Antibody Fv designs against aspartate 1-decarboxylase

Target, aspartate 1-decarboxylase: MLISIFKSKIHMATITDTLLNYEGSIAIDPELLKAAGLIPGEKVHVLNFDNGQRFETYTIIGKKGEISLRGPAARLGKKGQRVIILSYGLEEAKKAVKIKPKIIHVDPKNKIK

Starting heavy and light chains, each numbered sequentially: VH: QVQLQESGPGLVKPSETLSLTCTVSGFSVDLSAWHWVRQAPGKGLEWLGVIILGKYTNYNTPFTSRLTISVDTSKNQFSLKLSSVTAADTAVYYCAREEEETFDHWGQGTLVTVSS VL: EIVLTQSPDFQSVTPKEKVTITCRASQSTTGARHWYQQKPDQSPKLLIKHTSELDSGIPSRFSGSGSGTDFTLTINSLEAEDAATYYCQQLSHHSATFGQGTKLEIK

Predicted complex (target, then binder):
Amino acid sequence: MLISIFKSKIHMATITDTLLNYEGSIAIDPELLKAAGLIPGEKVHVLNFDNGQRFETYTIIGKKGEISLRGPAARLGKKGQRVIILSYGLEEAKKAVKIKPKIIHVDPKNKIK
Amino acid sequence: QVQLQESGPGLVKPSETLSLTCTVSGFSVDLSAWHWVRQAPGKGLEWLGVIILGKYTNYNTPFTSRLTISVDTSKNQFSLKLSSVTAADTAVYYCAREEEETFDHWGQGTLVTVSS
Amino acid sequence: EIVLTQSPDFQSVTPKEKVTITCRASQSTTGARHWYQQKPDQSPKLLIKHTSELDSGIPSRFSGSGSGTDFTLTINSLEAEDAATYYCQQLSHHSATFGQGTKLEIK
């Protein structure tokens, strides 16, 4: 039986921009994508610490230091707010207990601590 | 700033493997999406494939069995190998960077001729 | 599979004329849509991005528009330097498709 298991987290990243008139996504600094093991296009859950919003979107490659909400997601946050970006994997329960999630802590400029 | 340069043999024999390298300067090759595009003489642009963050690849359907794209981070390069070539593979080959969902930087292109 | 069909394939034009090139997708798509200019023996150059946004340094005589399956490139007052081949592109999830190209020549 496959279960959904915590795979990665980018913790307390700062939204650097919101772009309503772009295709819907979250653009993320490629160093954070690599560190979290996120594939561009991968579904993520985004939790807005400052306003309590919780939504799903897909990732795209952003610029250095970028965390931007694009398209409809731009309505769910503002520049300067903090987000937690989560991903989940599907895995057999026996193997899932062996998964070590990737947890990425960043500073206010979205640099890995 | 960001510059791309294709290199490799200009002549390849039929049935052999075409091998090209794109040297990237001004940006780290493992931090973006990098594409190969080709153009047969007098024809249009044909997308071949992409390598993303130095790891993830996607190939255009007609090429999935023959095409390999890879990265050498120590040389800041990405490469194309196309196996079992025929005269139909004669083209100018371009490398390109994807930025903001566009191909914003292109190499100058290199002609590869497949001939006996 | 998305096919992009440009119209016309070729056009011979007089300077100062308005030129319109159309690109039709075989089905509705949510991917990003762009236009490239390619002069002989040169690499393609990004011209219009995201349907209607001019890339940096592109003259204002170029414009783009469209929705659904159809999008267009317009040159409002053709200059001699605009003689080139123009390609539309759709880019979705790092996969690209190009139209067959439209060659513009000056009479």

Every structure and every effect on binding described here was computed, not measured.

1. The starting Fv served as the parent sequence, the best design so far, and the first edit was heavy Asp30→Tyr in CDR-H1. The aspartate had formed a salt bridge with target Lys34. The predicted effect on binding was strongly unfavorable. The design could not be placed reliably on the target, but a bulky, neutral ring presumably could not replace the charge pairing.

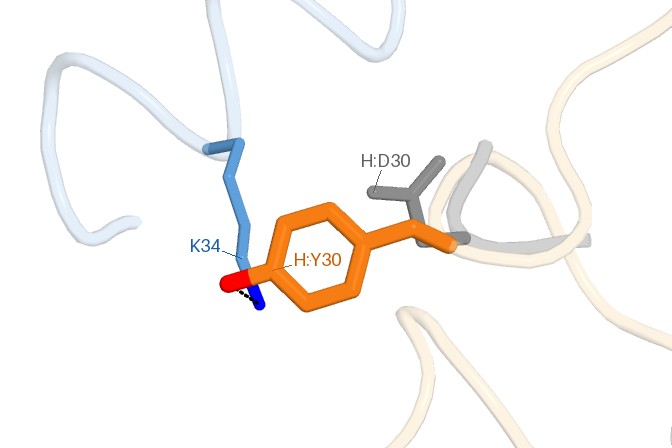
Heavy Asp30→Tyr beside target Lys34, with the old side chain gray, the new one orange and the target blue. Only one of the repeated predictions is pictured each time, with dashes for its possible hydrogen bonds; the text counts only contacts that most of the models share.

2. Heavy Asp30→Arg reversed the charge of the same partner of target Lys34. This was expected to weaken the complex greatly relative to the parent sequence. No trustworthy structure emerged, though repulsion between arginine and lysine was a plausible cause.

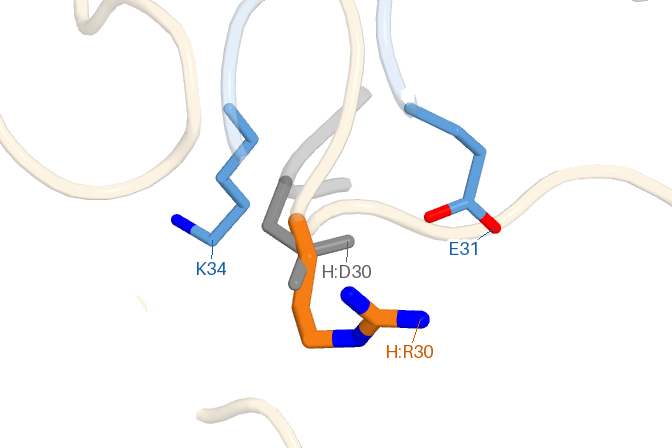
Heavy Asp30→Arg with target Glu31 and Lys34.

3. Heavy Asp30→Gln offered target Lys34 a neutral amide in place of the carboxylate. The edit hurt predicted binding, though less than the previous two. Its contacts were uncertain, but the result suggested that polarity alone could not stand in for the salt bridge. Heavy Asp30 stayed.

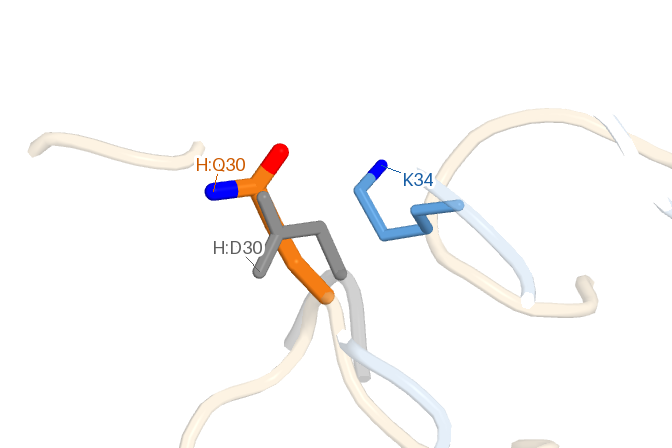
Heavy Asp30→Gln with target Lys34.

4. Heavy Tyr56→His changed a CDR-H2 ring that had rested against target Ile39. Predicted binding was on par with the parent sequence, which was retained. Histidine lay against the same isoleucine, so the smaller ring apparently sufficed.

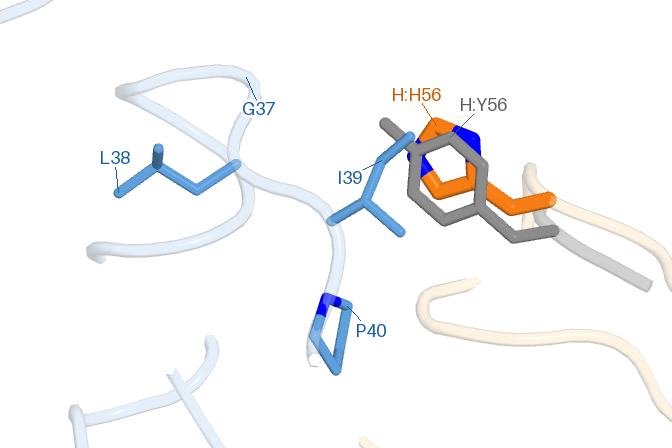
Heavy Tyr56→His with target Gly37, Leu38, Ile39 and Pro40.

5. Light Thr30→Arg altered a CDR-L1 residue that had only grazed target Glu23. The design was predicted to bind about as before, and the edit was dropped. Despite its complementary charge, arginine found no lasting partner on the target, which probably explained the lack of change.

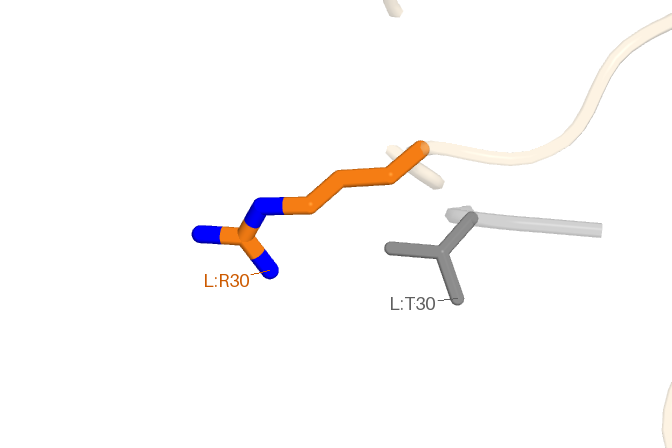
Light Thr30→Arg, with the old binder laid onto the new pose and no target residue near enough to draw.

6. This design combined heavy Ser32→Ala in CDR-H1 with heavy Glu100→Leu in CDR-H3. The serine had brushed target Ile61. The glutamate had leaned on target Lys63 and formed a salt bridge with target Arg70, but also sat near the like charge of target Glu66. Under the two edits, the modelled interaction was favored, and the design became the parent sequence. Heavy Ala32 still only brushed target Ile61, while heavy Leu100 kept the contact with target Lys63, now joined by heavy Glu99. Relief of repulsion may have outweighed the lost salt bridge, although neither edit was tested alone.

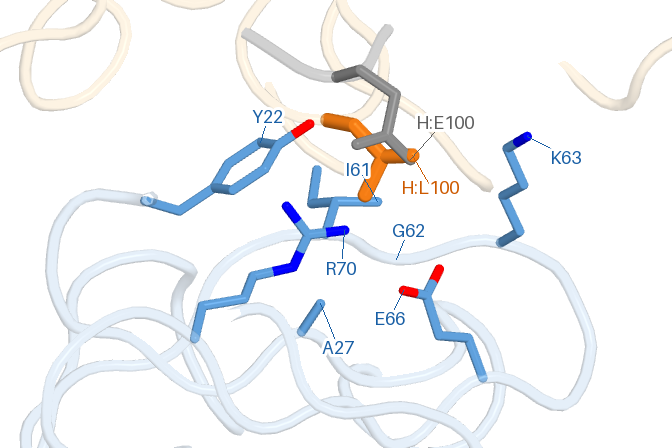
Heavy Glu100→Leu with target Ile61, Lys63, Glu66 and Arg70 among its neighbors.

7. Heavy Asp30→Glu lengthened the acid paired with target Lys34, and heavy Leu53→Lys replaced a CDR-H2 side chain nestled among target Leu33, Lys34, Pro40 and Ile61. The prediction for the pair was very unfavorable, and neither was kept. There was no dependable model of the complex. A positive charge in a largely nonpolar patch beside a lysine was a likely liability, but the longer acid could also have contributed.

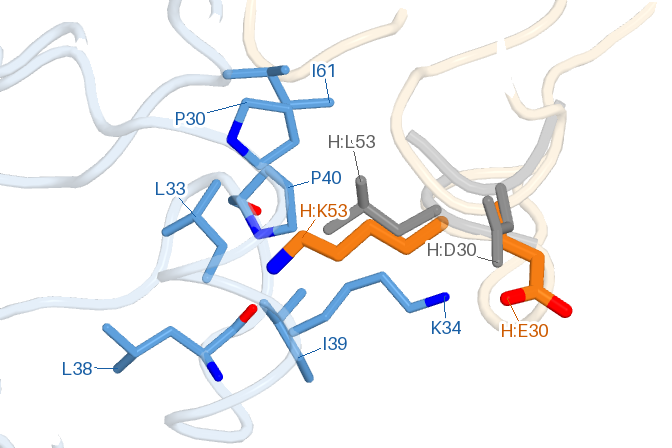
Heavy Leu53→Lys and Asp30→Glu laid onto the earlier design's pose, near target Leu33, Lys34, Pro40 and Ile61.

8. Light Thr30→Tyr came with light Glu53→Trp in CDR-L2. The threonine had skimmed target Glu23, and the glutamate had hydrogen-bonded to target Tyr22. These edits were expected to leave the strength of the complex about unchanged, so the parent sequence stood. Light Tyr30 made no persistent contact, while light Trp53 lay against target Asn21 and hydrogen-bonded to its backbone. Heavy Leu100 lost its contact with target Lys63, so gains and losses may have cancelled.

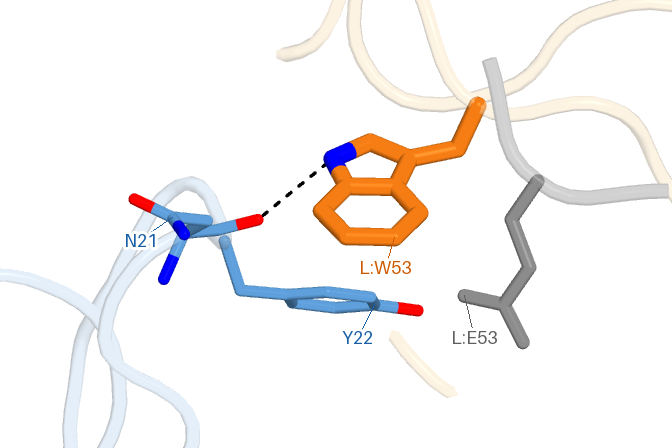
Light Glu53→Trp with target Asn21 and Tyr22.

9. Heavy Leu100→Asp was paired with light Thr30→Ser. The leucine had rested on target Lys63, and the threonine had just reached target Glu23. The pair made little difference to predicted binding and was set aside. Serine kept the same faint contact, and aspartate formed a salt bridge with target Arg70, perhaps compensating for the lost packing.

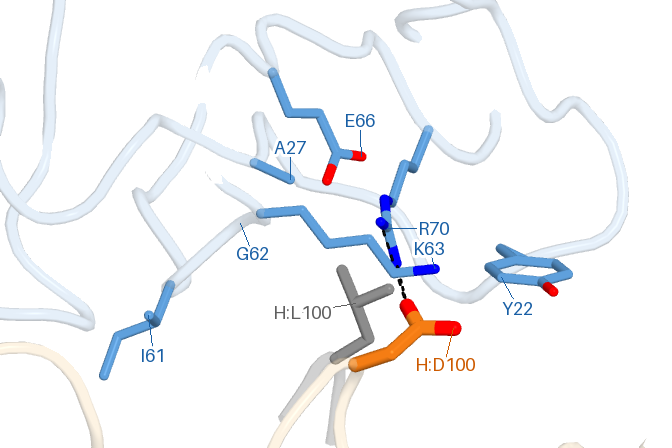
Heavy Leu100→Asp with target residues including Lys63, Glu66 and Arg70.

10. Heavy Leu53→Asp and heavy Leu100→Tyr replaced two leucines, the first touching target Leu33, Lys34, Pro40 and Ile61, the second target Lys63. Computed binding was far looser than for the parent sequence, and both edits were discarded. The binding geometry was unresolved. As in design 7, a charge at heavy position 53 was suspect, but the bulk of the tyrosine could not be ruled out.

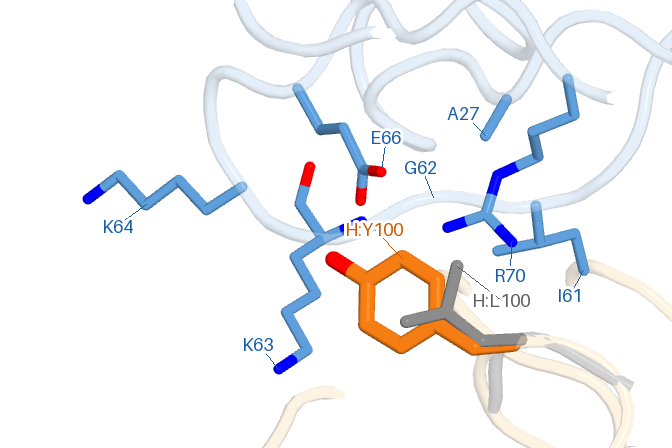
Heavy Leu100→Tyr laid onto the earlier design's pose, near target Ile61, Lys63, Glu66 and Arg70.

11. Heavy Leu100→Asp was then made alone, again replacing the leucine against target Lys63. The design was predicted to bind about as readily as the parent sequence, so leucine remained. Aspartate once more paired with target Arg70. The position thus seemed to tolerate an acid, perhaps because this one, shorter than the original glutamate, could reach the arginine without crowding target Glu66.

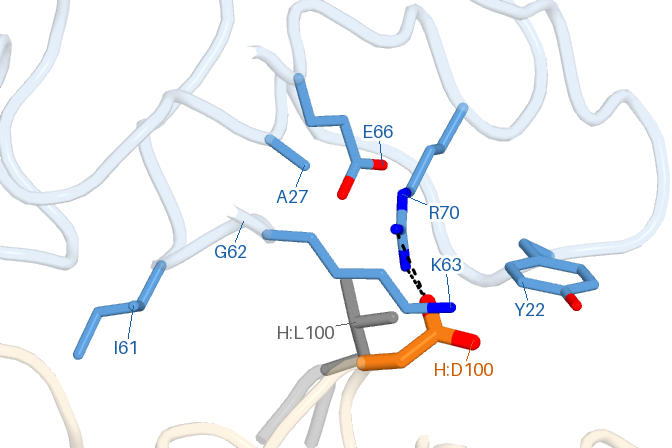
Heavy Leu100→Asp amid target Tyr22, Ala27, Lys63, Glu66 and Arg70.

12. Heavy Ala33→His enlarged a CDR-H1 residue that had made only glancing contact with target Ile61. With this edit, the modelled interaction was strongly disfavored, and alanine was retained. The new contacts could not be assigned, but there may have been too little room for a ring.

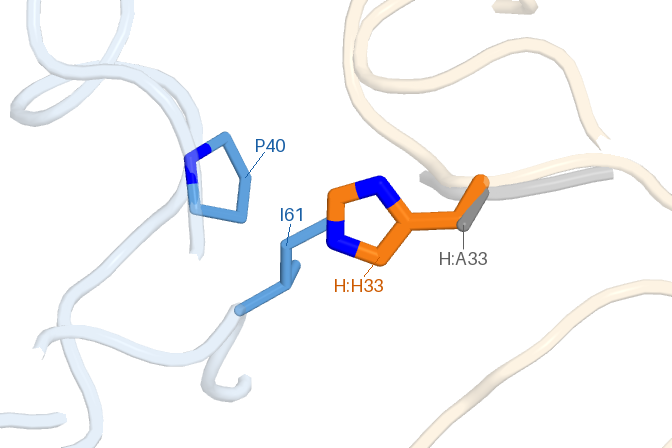
Heavy Ala33→His laid onto the earlier design's pose, with target Pro40 and Ile61.

13. Heavy Asp30→Ile and heavy Ala33→Leu changed both the partner of target Lys34 and the small residue beside target Ile61. Their predicted effect was highly unfavorable, and the parent sequence was kept. No reliable arrangement was found. A lost salt bridge and crowding would each fit the earlier results, though their shares could not be separated.

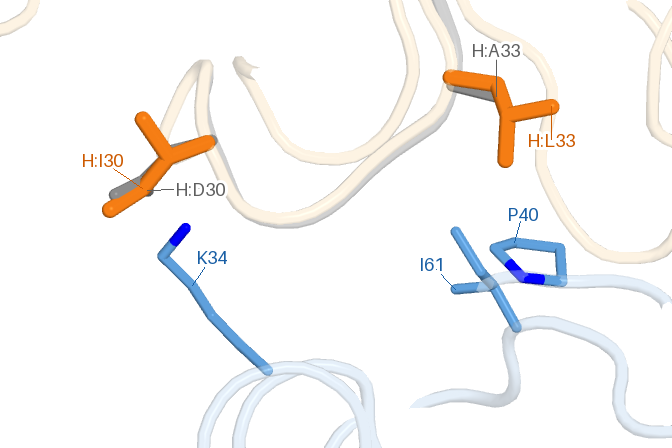
Heavy Asp30→Ile and Ala33→Leu with target Lys34, Pro40 and Ile61.

14. Heavy Glu101→Leu replaced a CDR-H3 acid that had lain against target Ile60. The edit was expected to strengthen the complex greatly, and this design became the parent sequence. The leucine itself held no consistent contact, but heavy Leu100 gained a backbone-to-backbone hydrogen bond with target Ile61, and light His93 settled against target Pro40 and Gly41. Heavy Leu53 and light His94 lost their packing against target Pro40. Removing a charge from beside a nonpolar residue may have let the loops seat better.

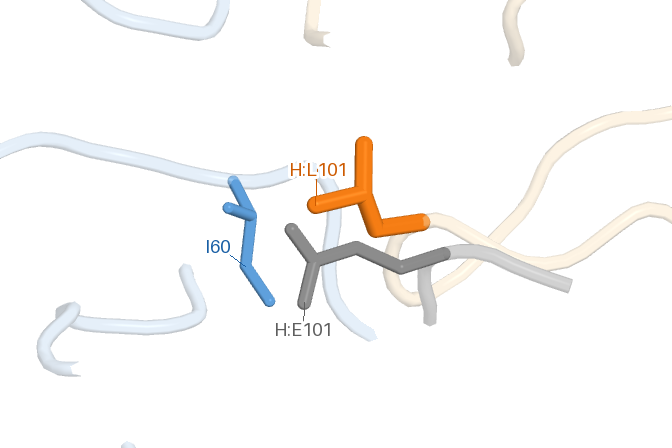
Heavy Glu101→Leu with target Ile60.

15. Light His93→Pro changed the CDR-L3 residue touching target Pro40, Gly41 and Tyr58. It helped predicted binding and was carried into the parent sequence. Proline kept those same neighbors, and heavy Leu101 now met target Ile60. Because proline restricts the backbone, it may have steadied a loop shape that suited this surface.

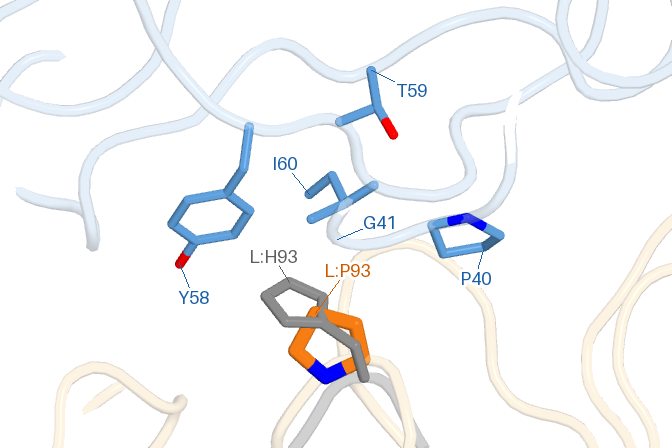
Light His93→Pro with target Pro40, Gly41, Tyr58, Thr59 and Ile60.

16. Light Leu91→Ser shrank a CDR-L3 residue that had no stable contact with the target. The computed interaction was disfavored, and leucine stayed. Serine did not engage the target either, and heavy Leu100 lost a contact with target Gly62. Direct contacts did not explain the result, but the leucine may have supported the neighboring loops.

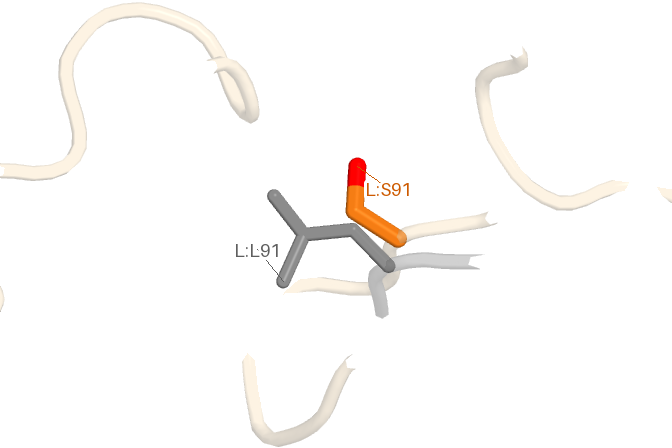
Light Leu91→Ser, with no target residue near enough to draw.

The best overall was design 15, which carried heavy Ser32→Ala, Glu100→Leu and Glu101→Leu together with light His93→Pro. Its interface was modelled with confidence, and its predicted binding was far better than that of the starting Fv.

Its sequences: VH: QVQLQESGPGLVKPSETLSLTCTVSGFSVDLAAWHWVRQAPGKGLEWLGVIILGKYTNYNTPFTSRLTISVDTSKNQFSLKLSSVTAADTAVYYCAREELLTFDHWGQGTLVTVSS VL: EIVLTQSPDFQSVTPKEKVTITCRASQSTTGARHWYQQKPDQSPKLLIKHTSELDSGIPSRFSGSGSGTDFTLTINSLEAEDAATYYCQQLSPHSATFGQGTKLEIK

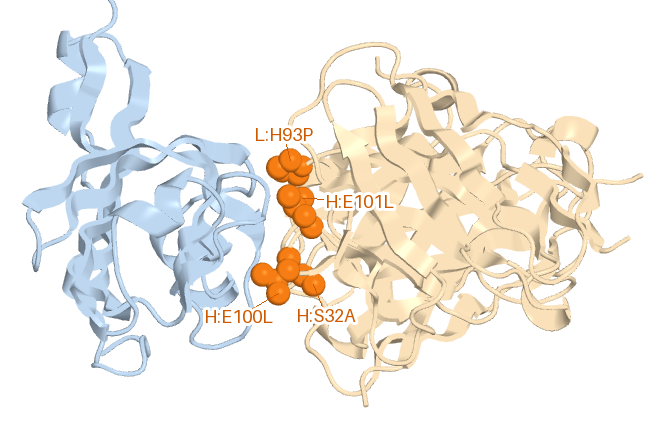
The whole final complex, with the target pale blue, the binder pale orange and the side chains that differ from the start as orange spheres.

At the target helix bearing Lys34, the predictions favored aspartate at heavy position 30, whose salt bridge no tested single edit could replace. Nonpolar side chains covered the surface nearby: heavy Leu31 on target Pro30 and Glu31, heavy Ile52 on target Pro40, and heavy Leu53 on target Leu33, Lys34 and Ile61. Either tyrosine or histidine served at heavy position 56 against target Ile39.

Along target Tyr58 to Lys63, the predictions favored leucine over glutamate at heavy position 101 and proline over histidine at light position 93. Heavy position 100, whose backbone bonded to target Ile61 in the best design, had earlier accepted leucine or aspartate about equally. Light His50 and Glu53 supplied hydrogen bonds to target Glu23 and Tyr22, respectively, and light His94 to the backbone of target Pro40, while edits at light positions 30 and 53 brought no predicted gain.

The predictions argued against removing or reversing the charge at heavy position 30, enlarging heavy Ala33, and trading light Leu91 for serine. Charged residues at heavy position 53 also looked best avoided, although they were only tested alongside other edits.